Client: What surface does this nanobody cover on its target, the C2 domain of human C2 domain-containing protein 3?

Target sequence: EPATVTISTPRLWLPIHCVLLAGHNHIHKNTYCYLRYKFYDHEAFWTPLKKPKESVNKKQIMVTFKASKRAEVTRGPSLLWYFREERLEIQVWRAYGNDSVERPHQTDSWIGSAYVDLARLGERSARTLTV

Starting nanobody: QVQLQESGGGLVQAGGSLRLSCATSTHISSNTIMAWFRQAPGKEREFVAVLGSSGGATDYANSVKNRFTISRDNAKNTVYLQMNSLKPEDTAVYYCAALGSGFTLRSRRSYSNWGQGTQVTVSS

Computed backbone of the complex, before any changes:
Amino acid sequence: EPATVTISTPRLWLPIHCVLLAGHNHIHKNTYCYLRYKFYDHEAFWTPLKKPKESVNKKQIMVTFKASKRAEVTRGPSLLWYFREERLEIQVWRAYGNDSVERPHQTDSWIGSAYVDLARLGERSARTLTV
Amino acid sequence: QVQLQESGGGLVQAGGSLRLSCATSTHISSNTIMAWFRQAPGKEREFVAVLGSSGGATDYANSVKNRFTISRDNAKNTVYLQMNSLKPEDTAVYYCAALGSGFTLRSRRSYSNWGQGTQVTVSS
């Protein structure tokens, strides 16, 4: 039975040190962030690059992404097993520059991962996952 | 071609410490994700630790968290695994690996380049 899962990644907060160059206390002007994740049997996906913005207290950054992914799946035992047994790893990456190349580029840096519980998706035919 | 060479293994009493080194070729970028895996007799290689760039992200298997520290010195093209408070269950061959094209950082299948391994034996 077909279904659609929508994964939305609206925004992310990080400690500012995650995007600083060594020894710097300011974000480099060409600093960008993007997310990567691989859902179930789909190809790995990456978001457009977005600039981080410092929070008011300047201890954190916020990155607003304009990305969602619709993943078409067939509900069945394998998908339900995946939802119960696996967590979605959403990797956060830092890039310098906004060139149009396949990511991750060798100059990019992995700066962290978030893990998202998928168990609730197994009880519905379609669902939006917001992280 | 990337070449990885582990060293620093040996015999140590429980509670002791060792530091493993992984010399990397000059062709490995300082941003290359590097990891340590280990393999006990009769078991599959299991994830130990992973490191991004210098000062970047790290992740650890639960069994070694707070006891092991992964680091790198890009000037020396070397990745380290500092192992403290060693236990007999840490006995294994330890392998250094460089990420290939795979996505899942904890999966051995994501790594394309491996060293030959160094034996760590922890006696009780």
């Amino acid at each position: 039975e077909p279904a659609t899962v929508t994964i939305s990644t609206p925004r992310l907060w990080l400690p500012i040190h995650c995007v600083l160059l060594a020894g710097h206390n300011h974000i480099h002007k060409n600093t960008y962030c993007y997310l990567r994740y691989k859902f179930y049997d789909h190809e790995a996906f990456w978001t457009p690059l977005k600039k981080p913005k410092e929070s008011v207290n300047k201890k954190q950054i916020m990155v607003t992404f304009k990305a969602s992914k619709r993943a078409e799946v067939t509900r069945g035992p394998s998908l339900l097993w995946y939802f119960r047994e696996e967590r979605l790893e959403i990797q956060v990456w830092r890039a310098y520059g906004n060139d149009s190349v396949e990511r991750p580029h060798q100059t990019d840096s992995w700066i962290g991962s978030a893990y998202v519980d998928l168990a609730r998706l197994g009880e519905r035919s379609a669902r939006t996952l917001t992280v | 071609q990337v070449q990885l060479q582990e060293s620093g293994g040996g015999l140590v009493q429980a509670g002791g410490s060792l530091r493993l080194s992984c010399a990397t070729s000059t062709h490995i970028s300082s941003n290359t994700i590097m990891a340590w895996f280990r393999q006990a007799p009769g078991k599959e290689r299991e994830f130990v630790a992973v490191l991004g760039s210098s000062g970047g992200a790290t992740d650890y298997a639960n069994s070694v968290k707070n006891r092991f520290t992964i680091s790198r010195d890009n000037a020396k093209n070397t990745v380290y695994l500092q192992m403290n408070s060693l236990k007999p269950e840490d006995t294994a061959v330890y392998y250094c690996a460089a990420l290939g094209s795979g996505f899942t950082l904890r999966s051995r299948r994501s790594y394309s380049n491996w060293g030959q391994g160094t034996q760590v034996t922890v006696s009780s």

Consultant: It covers several strands and neighbouring loops, where aromatic side chains lie among charged and polar ones. All structures and binding outcomes here are computed predictions, not measurements. Numbering runs sequentially along each chain, without an antibody scheme. Every mutation is in the binder, and each round is compared with the working design, the best so far.

Client: The first round is Phe103 to Leu in CDR3. The ring rests against target Arg36, Tyr37, Lys38 and Gln91, and its backbone hydrogen-bonds to Gln91. Gain or loss?

Consultant: A large predicted loss, with no reliable binding pose. Leucine probably cannot replace a broad, flat ring against those long side chains.

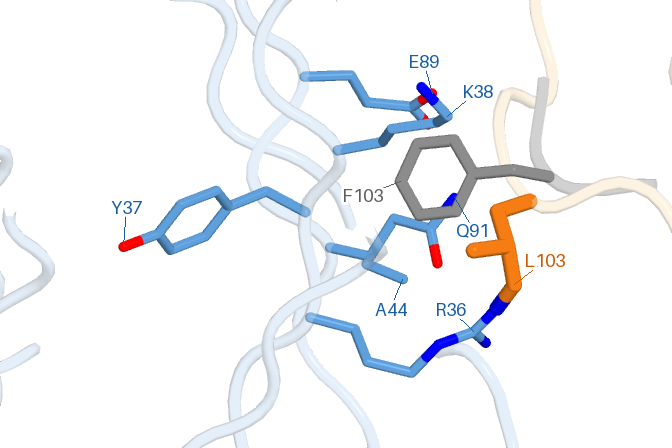
Phe103 to Leu near target Arg36, Tyr37, Lys38 and Gln91, with the old side chain gray, the new one orange and target residues blue. Here and below, any dashes link polar atoms that lie close in one sampled model; a bond that most other predictions lack is treated as absent in the text.

Client: Next come Asn31 to Ser, Asp59 to Ser and Arg106 to Lys. Asn31 hydrogen-bonds to target Ser109 and the Thr107 backbone. Asp59 grazes target Trp110 and Tyr115, and Arg106 grazes Tyr115. What is expected?

Consultant: Probably diminished binding, and the pose is uncertain. Serine may be too short for Asn31's bonds, but the three effects cannot be separated.

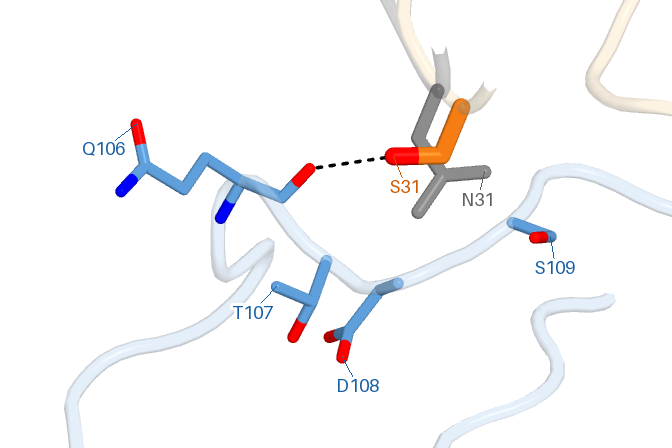
Asn31 to Ser, with target Gln106, Thr107, Asp108 and Ser109.

Client: Thr104, which only brushes target Glu89, goes to Lys. Claim: binding stays about equal. True or false?

Consultant: False; the variant is predicted to bind better. Lys104 forms a salt bridge with target Glu86, while binder Phe103 and Leu105 gain contact with Glu89. A long, positive side chain seems to suit this acidic patch. The working design takes Lys104.

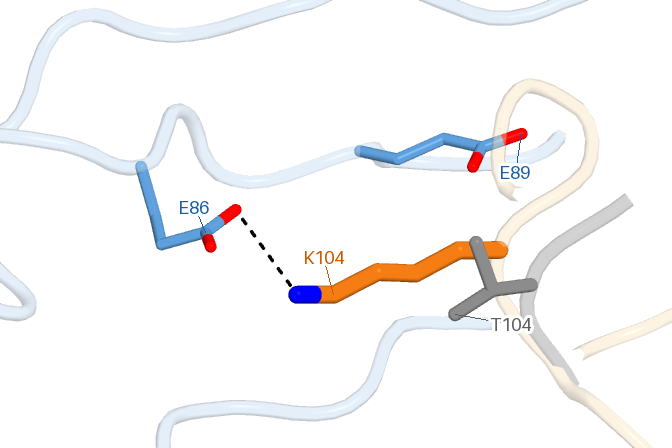
Thr104 to Lys, with target Glu86 and Glu89.

Client: Would Asn31 to His with Ser54 to Asn be a gain or a loss? Asn31 now just skims target Gln106, and Ser54 has no lasting contact.

Consultant: A predicted gain, and both are kept. His31 leans on target Gln106. Asn54 hydrogen-bonds through its backbone to target Arg94 and Ser109, and through its side chain to the backbone of Gln106, Thr107 and Asp108. Binder Ser53 and Ala57 gain bonds too. Satisfying the target loop's exposed backbone plausibly helps, though neither mutation is tested alone.

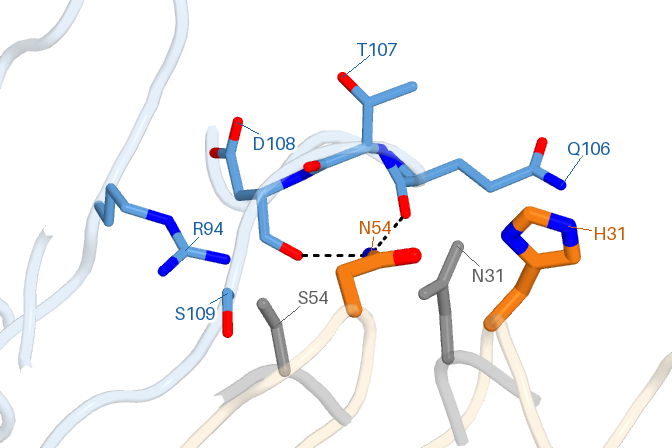
Ser54 to Asn and Asn31 to His, with target Arg94 and Gln106 through Ser109.

Client: What should we expect from Thr58 to Gly? The threonine hardly meets target Trp110.

Consultant: Probably much diminished binding. Gly58 holds no contact, and despite some new contacts elsewhere, binder Ser53 loses its bond to the target Asp108 backbone and Asn54 its bond to Arg94. Glycine may loosen CDR2, so even a peripheral residue can matter.

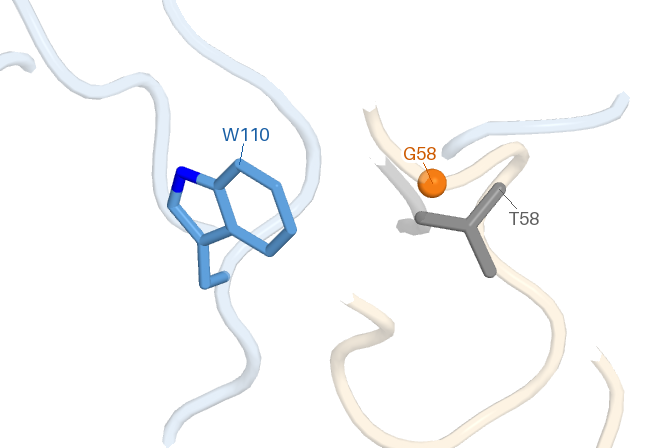
Thr58 to Gly, with target Trp110.

Client: Now Asn54 to Tyr, Thr58 to Met and Phe103 to Trp. Asn54 bonds to the target's Gln106 loop, Thr58 skims Trp110, and Phe103 lies between Arg36, Lys38 and Glu89. Is binding about equal, true or false?

Consultant: False; predicted binding is far worse, without a dependable pose. Tyrosine may disrupt the polar network, or tryptophan may overfill the phenylalanine's site; either could be responsible.

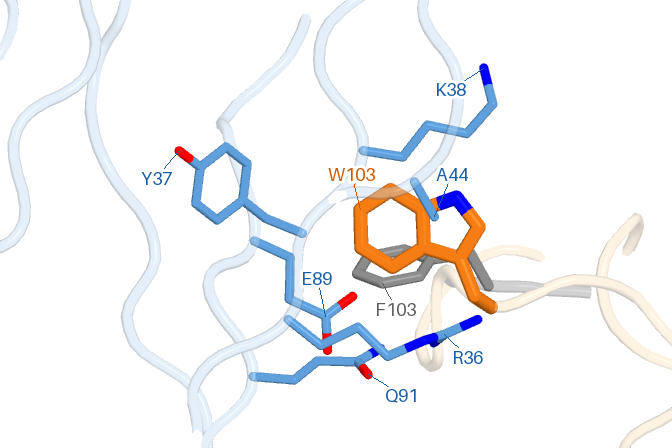
Phe103 to Trp, with target Arg36, Tyr37, Lys38, Glu89 and Gln91.

Client: Take Gly52 to Met, Ser53 to Arg and Leu105 to Phe. Gly52 grazes target Trp110, Ser53 bonds to Asp108 and Ser109, and Leu105 sits against Trp110. Gain or loss?

Consultant: A large predicted loss, and no convincing pose emerges. All three add bulk close to the target, so crowding is a reasonable guess.

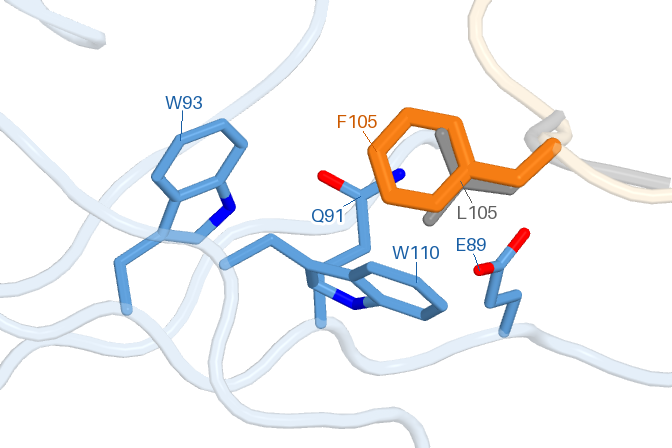
Leu105 to Phe, with target Glu89, Gln91, Trp93 and Trp110.

Client: What is the likely outcome of Ile33 to Val with Gly56 to Tyr? Ile33 presses on target Trp93, and Gly56's backbone bonds to Ser109.

Consultant: Probably diminished binding. Tyr56 reaches target His17, but Val33 only brushes Trp93 and Trp110, and binder Ser53 and Asn54 lose some hydrogen bonds. The new ring contact apparently fails to offset those losses.

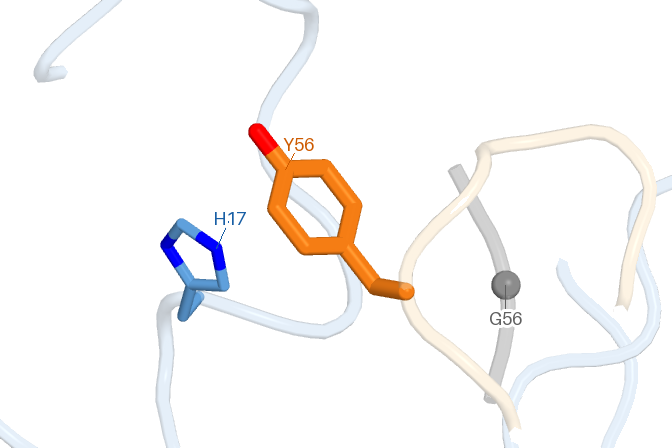
Gly56 to Tyr near target His17, with the old binder laid onto the new pose.

Client: Then consider Ile33 to Val alone, again at target Trp93. Claim: it binds about as well as the working design.

Consultant: False; it is predicted to bind far worse. Val33 scarcely reaches either target tryptophan, and binder Ser53 and Asn54 lose bonds to the target loop. Isoleucine's extra carbon seems to matter for seating the binder, and Tyr56 may have softened the previous round's loss.

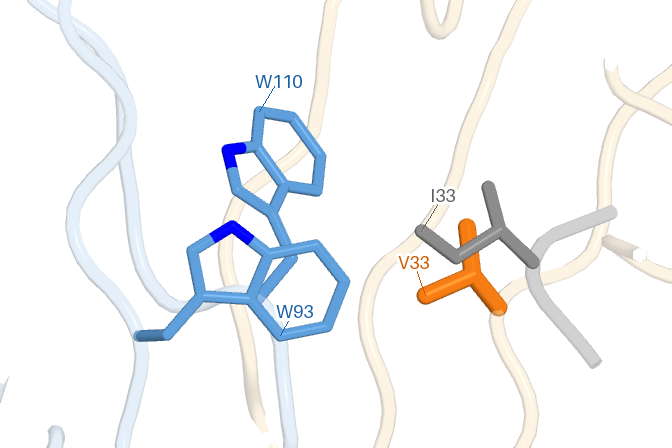
Ile33 to Val, with target Trp93 and Trp110.

Client: Are Ala57 to Val and Thr58 to Leu a gain or a loss? Ala57 nestles against target Trp110 and Ile111, pairing backbones with Trp110, which Thr58 grazes.

Consultant: A large predicted loss, with the pose unresolved. Such close backbone pairing may leave no room for valine, although Leu58 could also be responsible.

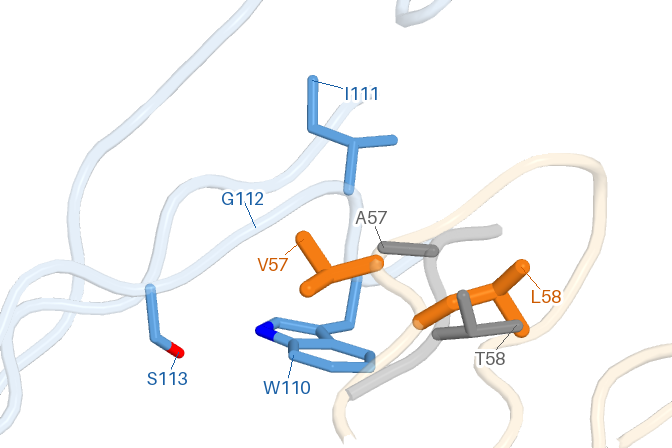
Ala57 to Val and Thr58 to Leu near target Trp110 through Ser113, with the variant laid onto the earlier design's pose.

Client: What is expected of Gly56 to Tyr, Leu99 to Gly and Ser101 to Thr? Gly56 bonds to target Ser109; the other two have no stable contact.

Consultant: Probably improved binding, and all three join the working design. Tyr56 packs against target His17, Thr101's backbone bonds to Arg36, and Gly99 stays out of contact. The pose shifts: binder Ser53 and Asn54 give up some bonds, while Ser30 engages the backbone of target Gln106 and Thr107. The benefit may lie in this reseating, which no single mutation can claim.

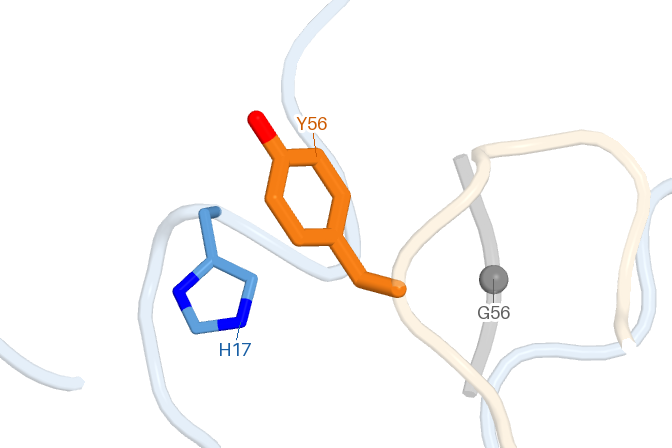
Gly56 to Tyr near target His17, with the old binder laid onto the new pose.

Client: Asn54, now bonded to the backbone of target Cys18, goes to Arg. True or false: binding is about equal?

Consultant: False; the prediction is far worse, with no trustworthy pose. Arginine may be too long for that bond, and its charge could be repelled by nearby target Arg94.

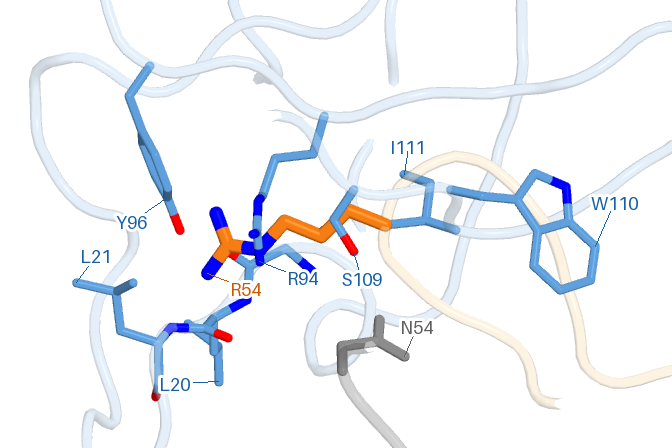
Asn54 to Arg near target Val19, Leu20, Arg94 and Tyr96, with the variant laid onto the earlier design's pose.

Client: Next are Ile33 to Phe, Gly100 to Leu and Lys104 to Arg. Ile33 contacts target Trp93 and Trp110, Gly100 skims Arg36, Trp93 and Pro104, and Lys104 pairs with Glu86. Gain or loss?

Consultant: A large predicted loss. Phe33 retains both tryptophans and Arg104 the salt bridge, but Leu100 makes no lasting contact and binder Ser30 loses bonds to the target loop. Added bulk may displace CDR1, though the contacts identify no single cause.

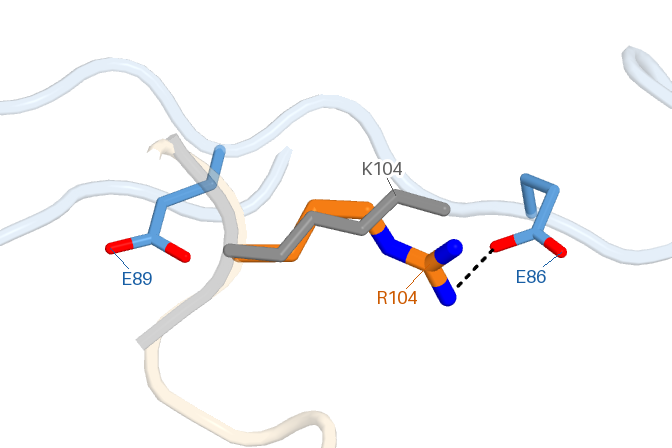
Lys104 to Arg, with target Glu86 and Glu89.

Client: What about Ser30 to Asp, Ser53 to Lys and Asp59 to Asn? Ser30 bonds to the target backbone from Gln106 to Asp108, Ser53 to Ser109, and Asp59 to Tyr115.

Consultant: Probably diminished binding. Asp30 falls out of contact, Lys53 brings positive charge near target Arg94, and Asn59 touches Tyr115 without the hydrogen bond. Lost bonds and repulsion may both contribute.

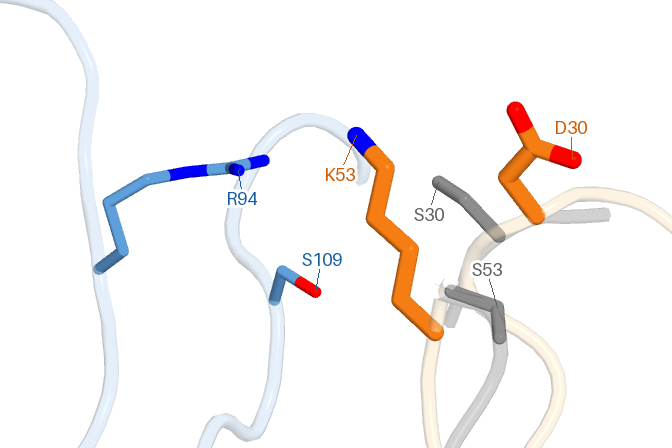
Ser30 to Asp and Ser53 to Lys, with target Arg94 and Ser109 and the old binder laid onto the new pose.

Client: Ser29 rests on target Gln106, and Asp59 bonds to Tyr115. Claim: Ser29 to Gly with Asp59 to Tyr leaves binding about equal.

Consultant: False; predicted binding is worse. Gly29 hardly reaches target Gln106, and Tyr59 trades the hydrogen bond for packing against Tyr115. As with Asn59, packing may be a poor substitute, but neither substitution is isolated.

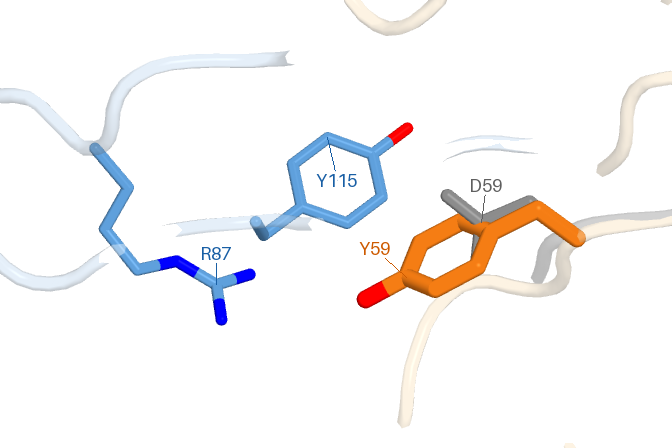
Asp59 to Tyr, with target Arg87 and Tyr115.

Client: Would Tyr56 to Gly, Ala57 to Pro and Thr101 to Lys gain or lose? Tyr56 meets target His17, Ala57 meets Trp110 and Ile111, and Thr101 bonds to Arg36.

Consultant: They are predicted to lose heavily. Gly56 and Lys101 hold no contacts, Pro57 sits against target Ile111 and Gly112 instead, and binder Ser30 loses backbone bonds. Together they seem to undo much of what supports the shifted pose.

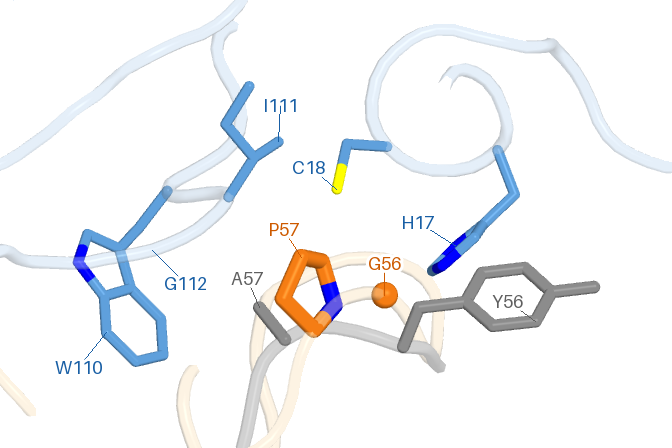
Ala57 to Pro and Tyr56 to Gly, with target His17, Cys18, Trp110, Ile111 and Gly112.

Client: What is expected from Ser53 to Ala, Gly102 to Asn and Leu105 to Arg? Ser53 bonds to target Ser109, Gly102's backbone bonds to Arg36 and Gln91, and Leu105 lies against Glu89, Gln91 and Trp110.

Consultant: Probably much diminished binding, with no credible pose. Alanine lacks the hydroxyl, asparagine may strain a close-fitting backbone, and arginine puts charge where a nonpolar side chain fitted. Any could contribute.

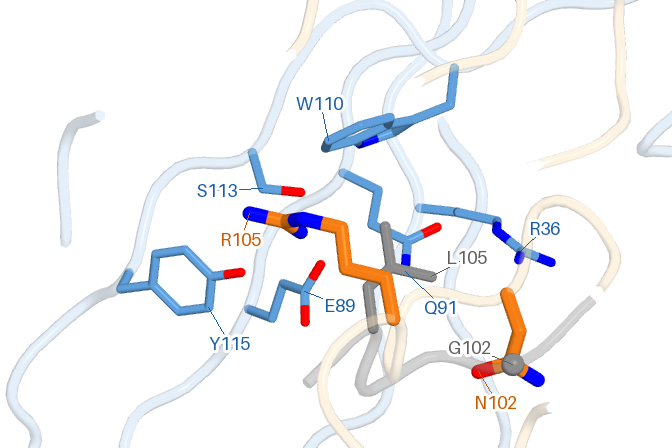
Leu105 to Arg and Gly102 to Asn near target Arg36, Glu89, Gln91 and Trp110, with the variant laid onto the earlier design's pose.

Client: Which design is best overall?

Consultant: The working design carrying His31, Asn54, Tyr56, Gly99, Thr101 and Lys104. It is predicted to bind far better than the start, with a confidently modelled interface.

Final sequence: QVQLQESGGGLVQAGGSLRLSCATSTHISSHTIMAWFRQAPGKEREFVAVLGSNGYATDYANSVKNRFTISRDNAKNTVYLQMNSLKPEDTAVYYCAAGGTGFKLRSRRSYSNWGQGTQVTVSS

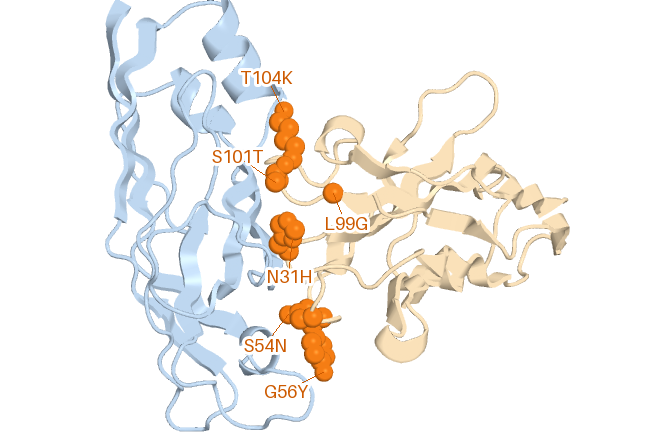
The whole final complex, with the target pale blue, the binder pale orange and side chains that differ from the start as orange spheres.

Client: So what does this target want from a binder?

Consultant: The predictions favor nonpolar side chains around target Trp93 and Trp110, supplied by binder Ile33, Val50, Ala57 and Leu105. In CDR3, they favor Phe103 against target Arg36, Tyr37 and Lys38, Lys104 opposite Glu86, and backbone bonds from binder Thr101 and Gly102 to Arg36.

Around the edge, they favor polar partners: binder Ser30 and His31 for the target's Gln106 loop, Ser53 for Ser109, Asn54 for the Cys18 backbone and Asp59 for Tyr115, with the Tyr56 ring on His17. Several of these preferences rest on grouped mutations.

The clearest things to avoid, from single mutations, are shrinking binder Ile33 or Phe103, glycine at 58 and arginine at 54. More tentatively, the predictions discourage extra bulk at binder positions 52, 57, 100 and 102, and positive charge near target Arg94.